# Side-chain replacements in an antibody Fv against RNA-binding protein 12B-A

The target is mouse RNA-binding protein 12B-A (Rbm12b1).

Target sequence: FYVHLKNLSLNTNKRDLRNLFRDTDLTNDQIKFVYKDERRTRYAFVMFKNQKDYNTALGLHKTVLQYRPVLIDPVSR

Starting Fv, numbered sequentially along each chain: VH: QVQLVQSGAEVKKPGASVKVSCKGSGYEFSNWYMHWVRQAPGQRLEWIGEINPYSGYTKYNQKFKGRVTLTVDISASTAYMELSSLRSEDTAVYYCARDEGTYNAFDIWGQGTLVTVSS VL: DVVMTQSPLSLPVTPGEPASISCRSSQSLVYSDDNTYLNWYLQKPGQSPQLLIYGVSNRFSGVPDRFSGSGSGTDFTLKISRVEAEDVGVYYCMQKARYPYTFGQGTKVEIK

Here is the predicted structure of the unmutated complex.
């Protein structure tokens, strides 16, 4: 179960994302920041191990993190 | 009010160095890439390099490799471009530009800094 | 380096008439994320460049709807449906698909 995070602050780290998703069972290895070549982007993918956590994460769509609303979209492919 | 304000014009001799500053205001300085672009008289825009102010990551146009250094002072919300071993063909207006980040476009530009290299 | 080629390099226009600017890249600007990294900037006389179009066809905030971008792969077009006096300046296409990022030669638009 994957979600696509968009509009992240460039200084968001994995600890910030674990705190955002604190109502889920999330570890660092489930978080992958997206790079274009070696350049950090505002995107990440997060894998959830069960449907409950996945649905919890989708419910946080547009939550503000470091002054930016995080867009959270499902990834079914 | 988001703006980028650059240091004033410089006149340099060949072989010298120049350091241009770019102060950002009205936004979280460390959350956007900063780019440097130059324009020699009557010429097209030319990308010099980029810096991530948070991580310190830099990428340079290989044309300038070994002569350009990009730095930041986060506490002063200021980016710097230093160009060494100046030549007459380095005479140009130098711009800083903020990367919008979502589509990698330069949405805010500094006013430009003229650097003149003459003997 | 990706070479960006604009045509025409000089474009005298009559106010109220359409204008069209071509930009061709030496390589595809489609990145592995399926995005196309082609932007357009306007540099008015004596000013810094300003963003017009990003990602081929998206108008930047505050840009009038008389500006439109189109194209794909290596061939791109900027159109101005009715040129106004404030539209004079040099138009640049720019690619950010591959390092180093590169600009076209510019197209000077002026009122005749």
């Amino acid at each position: 179960f994957y979600v696509h995070l968009k509009n992240l602050s460039l200084n968001t780290n994995k600890r910030d994302l674990r705190n955002l998703f604190r109502d889920t069972d999330l570890t660092n290895d489930q978080i992958k920041f997206v790079y274009k070549d070696e350049r950090r982007t505002r995107y990440a993918f997060v894998m959830f191990k069960n449907q409950k956590d996945y649905n919890t994460a989708l419910g946080l769509h547009k939550t503000v993190l470091q002054y930016r609303p995080v867009l959270i979209d499902p990834v079914s492919r | 009010q988001v703006q980028l304000v650059q240091s004033g014009a410089e006149v340099k001799k060949p072989g010298a160095s120049v350091k241009v500053s770019c102060k950002g205001s009205g936004y979280e300085f460390s959350n956007w890439y900063m780019h440097w672009v130059r324009q020699a008289p009557g010429q097209r825009l030319e990308w010099i390099g980029e810096i991530n102010p948070y991580s310190g990551y830099t990428k340079y146009n290989q044309k300038f490799k070994g002569r350009v250094t990009l730095t930041v002072d986060i506490s002063a919300s200021t980016a710097y471009m230093e160009l060494s071993s100046l030549r007459s063909e380095d005479t140009a207006v130098y711009y800083c530009a903020r990367d919008e980040g979502t589509y990698n476009a330069f949405d805010i530009w500094g006013q430009g800094t003229l650097v003149t290299v003459s003997s | 380096d990706v070479v960006m080629t604009q045509s025409p390099l000089s474009l005298p226009v009559t106010p109220g008439e359409p204008a069209s600017i071509s930009c061709r890249s030496s390589q595809s600007l489609v990145y592995s994320d399926d995005n196309t990294y082609l932007n357009w900037y306007l540099q008015k006389p004596g000013q810094s460049p300003q963003l017009l179009i990003y990602g081929v066809s998206n108008r930047f905030s505050g840009v009038p709807d008389r500006f439109s971008g189109s194209g794909s792969g290596t061939d791109f077009t900027l159109k101005i449906s009715r040129v106004e006096a404030e539209d004079v300046g040099v138009y640049y296409c720019m690619q950010k698909a591959r390092y180093p990022y590169t600009f076209g030669q510019g197209t000077k638009v002026e009122i005749k």

Every structure and every judgment about binding here comes from computation rather than experiment.

## Trial 1: VH N31M and VL Y31L

VH N31, which hydrogen-bonds to target S9, R42 and the L10 backbone, becomes methionine. VL Y31, which lies against target K36 and hydrogen-bonds to D37, becomes leucine. With the starting design as the reference, predicted affinity decreases. The model cannot place this variant reliably, plausibly because neither new side chain can supply those hydrogen bonds.

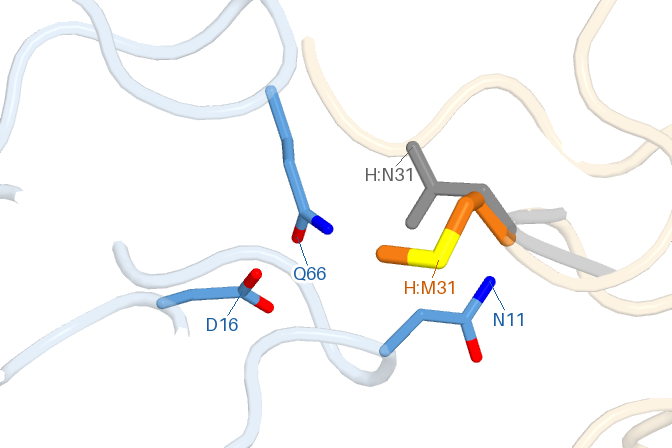
VH N31M near target N11, D16 and Q66 (blue), with the old binder laid onto the new pose, the old side chain gray and the new one orange. Each close-up shows one of several predicted models, with close polar atoms joined by dashes; a bond that most other predictions lack is treated as absent in the text.

## Trial 2: VH D99Q and VL K96Y

VH D99, salt-bridged to target R39, becomes glutamine. VL K96, which sits near that arginine and hydrogen-bonds through its backbone to target K36, becomes tyrosine. The pair makes for a worse predicted binder. No dependable pose emerges; the lost negative charge is a likely cause, although the bulky tyrosine may contribute.

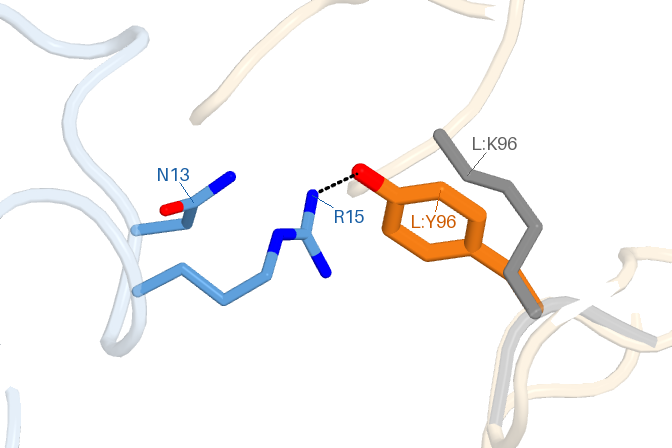
VL K96Y near target N13 and R15, with the old binder laid onto the new pose.

## Trial 3: VH N31D and VL A97T

VH N31, bonded to target S9, L10 and R42, becomes aspartate, and VL A97, whose backbone bonds to target K36, becomes threonine. It would seem that these replacements leave predicted affinity higher, and the variant becomes the reference.

VH D31 keeps the bonds to S9 and L10 and forms salt bridges with target R42 and R68, while VL T97 retains the backbone bond. Aspartate offers asparagine's shape with a charge suited to two arginines, which may explain the gain, though neither replacement is tested alone.

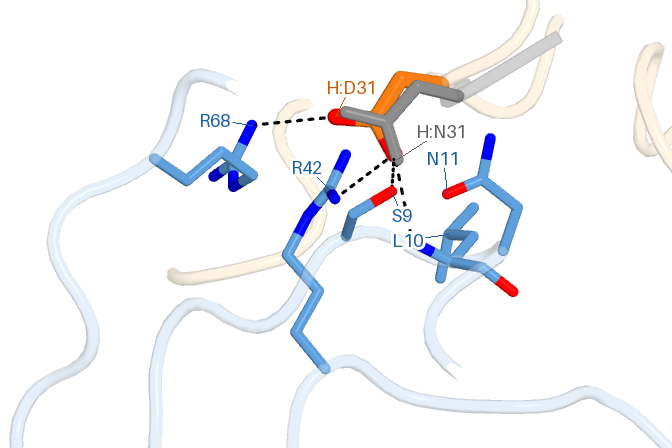
VH N31D with target S9, L10, N11, R42 and R68.

## Trial 4: VH D31N and VL Y101R

VH D31, bridging target R42 and R68, returns to asparagine, and VL Y101, which grazes target K36 and R39, becomes arginine. Relative to the reference, computed affinity decreases sharply. The pose is uncertain, but removing an acid and adding a base both probably work against so positive a surface.

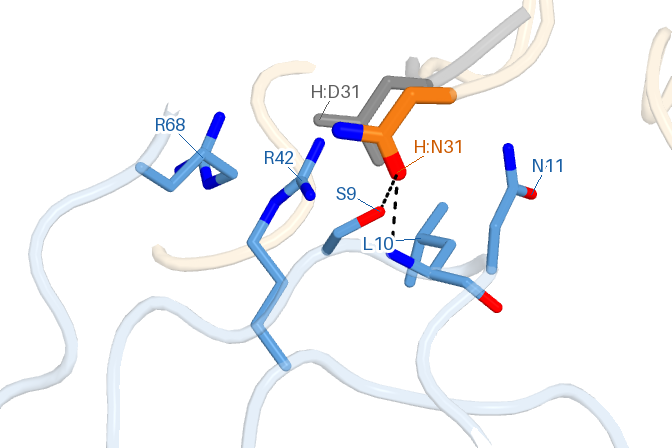
VH D31N with target S9, L10, N11, R42 and R68.

## Trial 5: VH D31N and VL Y37W

The same reversion beside target R42 and R68 now accompanies tryptophan in place of VL Y37, which rests against target K36. This makes for a much worse binder in the prediction, with no trustworthy pose. The missing salt bridges, a larger ring crowding K36, or both could be responsible.

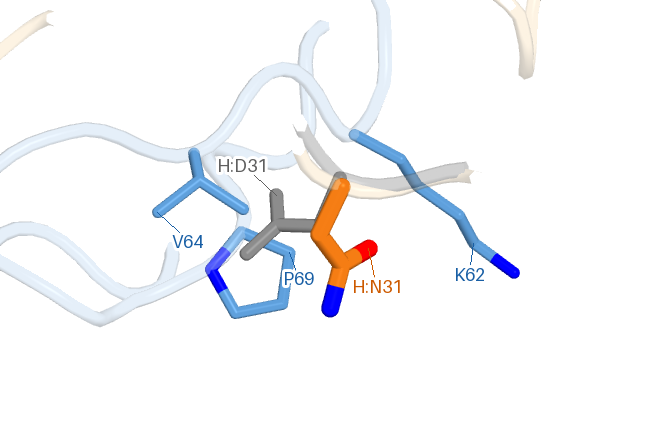
VH D31N near target K62, V64 and P69, with the old binder superposed on the new pose.

## Trial 6: VH D99N

VH D99, a salt-bridge partner of target R39, becomes asparagine. This single replacement appears to leave predicted affinity far lower, and the complex is no longer placed with confidence. Since the shape hardly changes, the charge is probably what matters, consistent with the loss when glutamine occupies this position in trial 2.

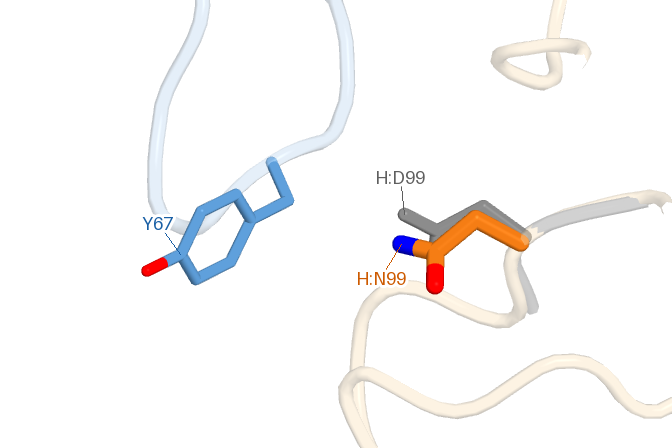
VH D99N near target Y67, with the old binder laid onto the new pose.

## Trial 7: VH Y33E and VH G101K

VH Y33, which lies against target L10 and R39 and hydrogen-bonds to the R40 backbone, becomes glutamate. VH G101, just brushing target R42, becomes lysine. Modelled affinity decreases against the reference.

The Fv docks differently: VH E33 only grazes target Y67, while VH K101 forms a salt bridge with target D16, contacts Q66 and bonds through its backbone to N11 and N13. These new contacts apparently do not make up for the original arrangement.

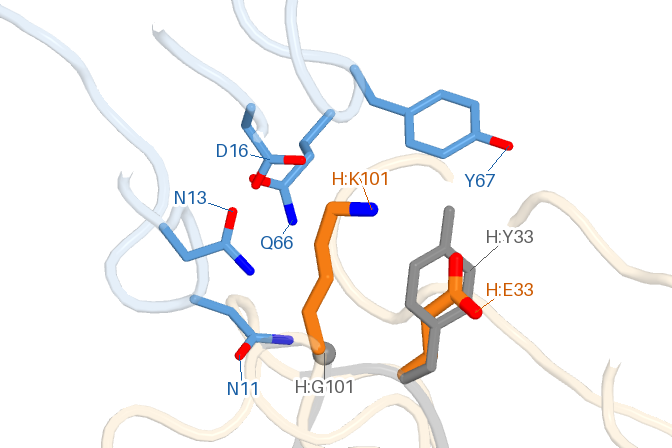
VH G101K and VH Y33E with target N11, N13, D16, Q66 and Y67, the old binder superposed on the new pose.

## Trial 8: VH E50M

VH E50, the other acid paired with target R39, becomes methionine. Against this target, the replacement makes for a far worse predicted binder, without a reliable pose. Methionine has similar reach but no charge, so R39 seems to need both VH E50 and VH D99.

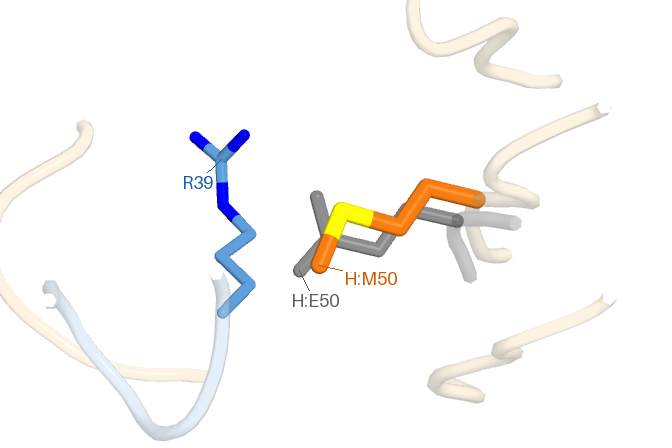
VH E50M with target R39.

## Trial 9: VH W32Y and VL K96G

VH W32, in marginal contact with target L10, R42 and R68, becomes tyrosine. VL K96, backbone-bonded to target K36 and close to R39, becomes glycine. Together they seem to leave computed affinity higher, and both pass into the reference.

VH Y32 hydrogen-bonds to target R68, and VL G96 keeps the backbone bond while removing a positive charge beside R39. Either could help. Tyrosine at VL 96 also removes that charge in trial 2, but there it adds bulk and accompanies the loss of VH D99.

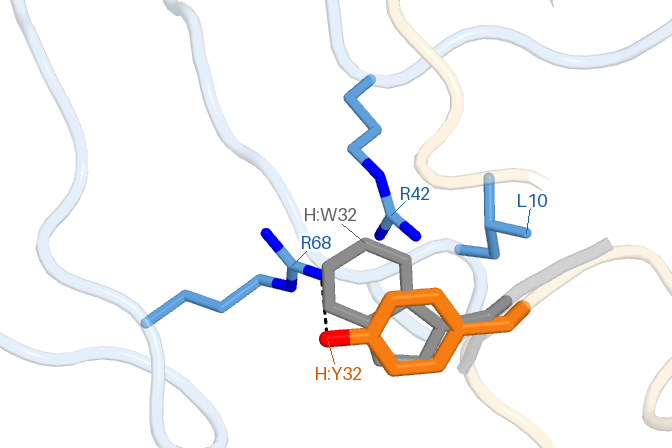
VH W32Y with target L10, R42 and R68.

## Trial 10: VH S30L and VH Y54Q

VH S30, hydrogen-bonded to target N11, becomes leucine, and VH Y54, resting against the same asparagine, becomes glutamine. Predicted affinity decreases from that of the reference.

VH Q54 still contacts N11, but VH L30 only skims target L10 and N11. Elsewhere, VL Y31 loses packing and a hydrogen bond with target D37, while VH E28 gains contact with target Y67 and VH K59 a salt bridge with target E38. The lost hydrogen bonds may outweigh those gains.

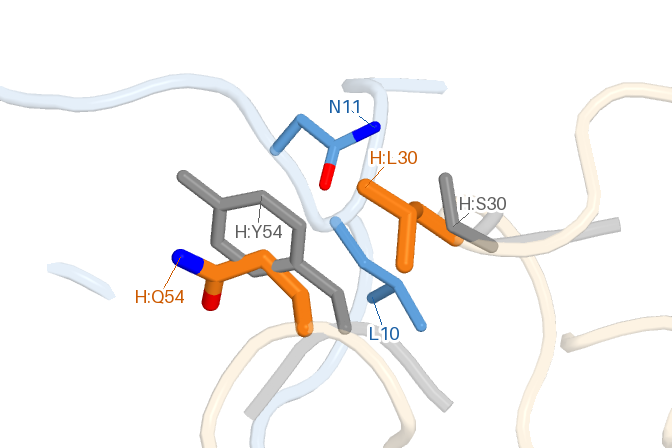
VH Y54Q and VH S30L with target L10 and N11.

## Trial 11: VH Y54H and VH N104E

VH Y54, against target N11, becomes histidine, and VH N104, hydrogen-bonded to target R39, becomes glutamate. The combination makes for a better predicted binder and takes over as the reference.

VH H54 keeps the packing and adds a hydrogen bond to N11. VH E104 lies along R39 and forms salt bridges with both it and target K36. Three acids now surround R39, and improved polar pairing at either site could account for the gain.

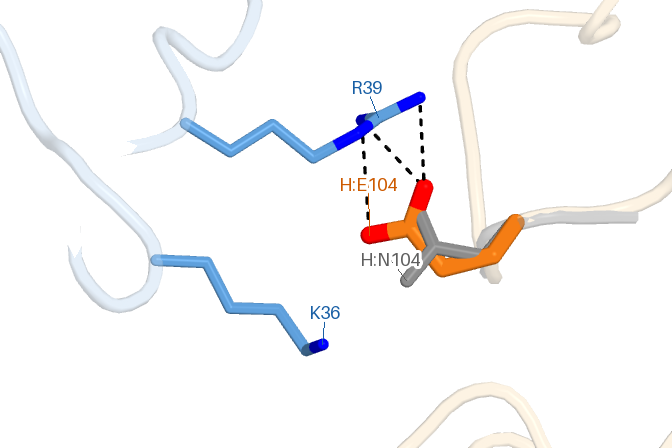
VH N104E with target K36 and R39.

## Trial 12: VH H54R and VH T102I

VH H54, packed against and bonded to target N11, becomes arginine, and VH T102, scarcely reaching target Y43, becomes isoleucine. It would seem that this leaves predicted affinity about where it was, so the reference stands. VH R54 still hydrogen-bonds to N11, and VH I102 makes no lasting contact. Preserving that bond may be enough here.

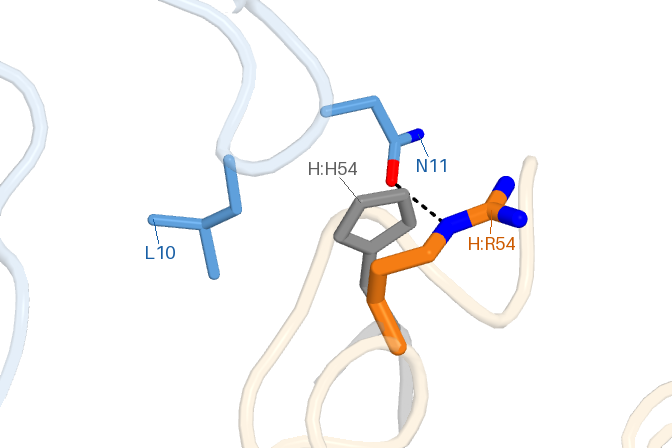
VH H54R with target L10 and N11.

## Trial 13: VL Y99K and VL Y101E

VL Y99, now only brushing target D37 and R39, becomes lysine, and VL Y101, at the fringe of target K36 and R39, becomes glutamate. Computed affinity is roughly maintained, and the reference is kept. VL K99 puts a positive charge near R39, while VL E101 finds no consistent partner. The tyrosines probably contribute little, and the opposite charges may offset each other.

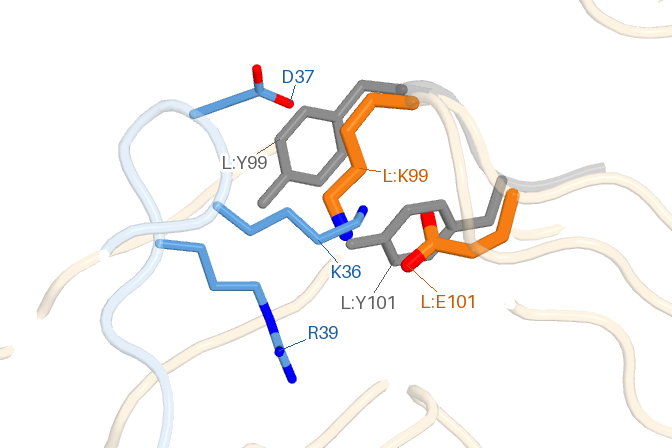
VL Y99K and VL Y101E with target K36, D37 and R39.

## Trial 14: VH G101Y and VL T97E

VH G101, lightly touching target R42, becomes tyrosine, and VL T97, backbone-bonded to target K36, becomes glutamate. The pair makes for a far worse modelled binder and is not kept. With no dependable pose, contacts cannot explain the drop. Both variants that replace VH G101 lose ground, suggesting a need for glycine's small size or flexibility, but each carries a second replacement.

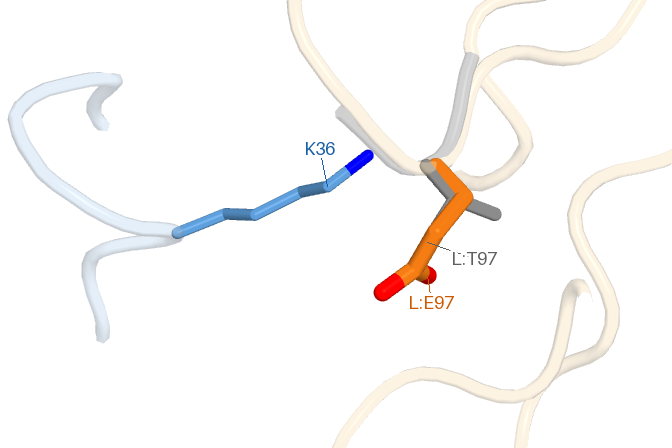
VL T97E with target K36.

## The design with VH N31D, W32Y, Y54H and N104E, and VL K96G and A97T

The best of the series is the variant from trial 11: VH: QVQLVQSGAEVKKPGASVKVSCKGSGYEFSDYYMHWVRQAPGQRLEWIGEINPHSGYTKYNQKFKGRVTLTVDISASTAYMELSSLRSEDTAVYYCARDEGTYEAFDIWGQGTLVTVSS VL: DVVMTQSPLSLPVTPGEPASISCRSSQSLVYSDDNTYLNWYLQKPGQSPQLLIYGVSNRFSGVPDRFSGSGSGTDFTLKISRVEAEDVGVYYCMQGTRYPYTFGQGTKVEIK

Its predicted binding is far better than that of the start, and its interface is modelled with moderate confidence.

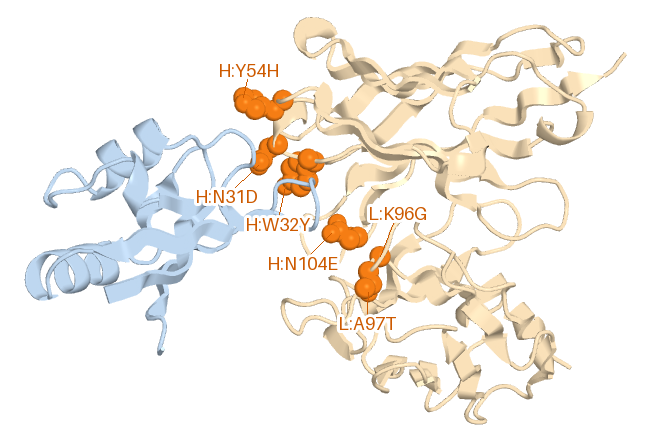
The whole final complex, with the target pale blue, the binder pale orange and side chains that differ from the start as orange spheres.

## What this target wants

The predictions favor well-placed acids against a basic site made mostly of loops. VH E50, D99 and E104 gather around target R39, with VH E104 also reaching target K36, while VH D31 pairs with target R42 and R68. The evidence is cleanest for VH E50 and D99, where single neutral replacements cause large predicted losses.

Around these charges, the favored design uses rings and hydrogen-bonding groups. VH Y33 and Y57 lie against target R39, VL Y31 and Y37 against target K36, and VH Y32 bonds to target R68. Target N11 is met by a small polar residue at VH 30 and histidine or arginine at VH 54. VL 96 and 97 hold target K36 through their backbones, and the favored side chains there are small and uncharged.

The predictions argue against neutralizing the acids and, less firmly because the replacements come in pairs, against swapping hydrogen-bonding side chains for hydrophobic ones or enlarging VH G101. Negative charge alone is no recipe: the variants carrying VH Y33E or VL T97E rank lower, whereas both added acids in the best design replace asparagines that already hydrogen-bond to a target arginine.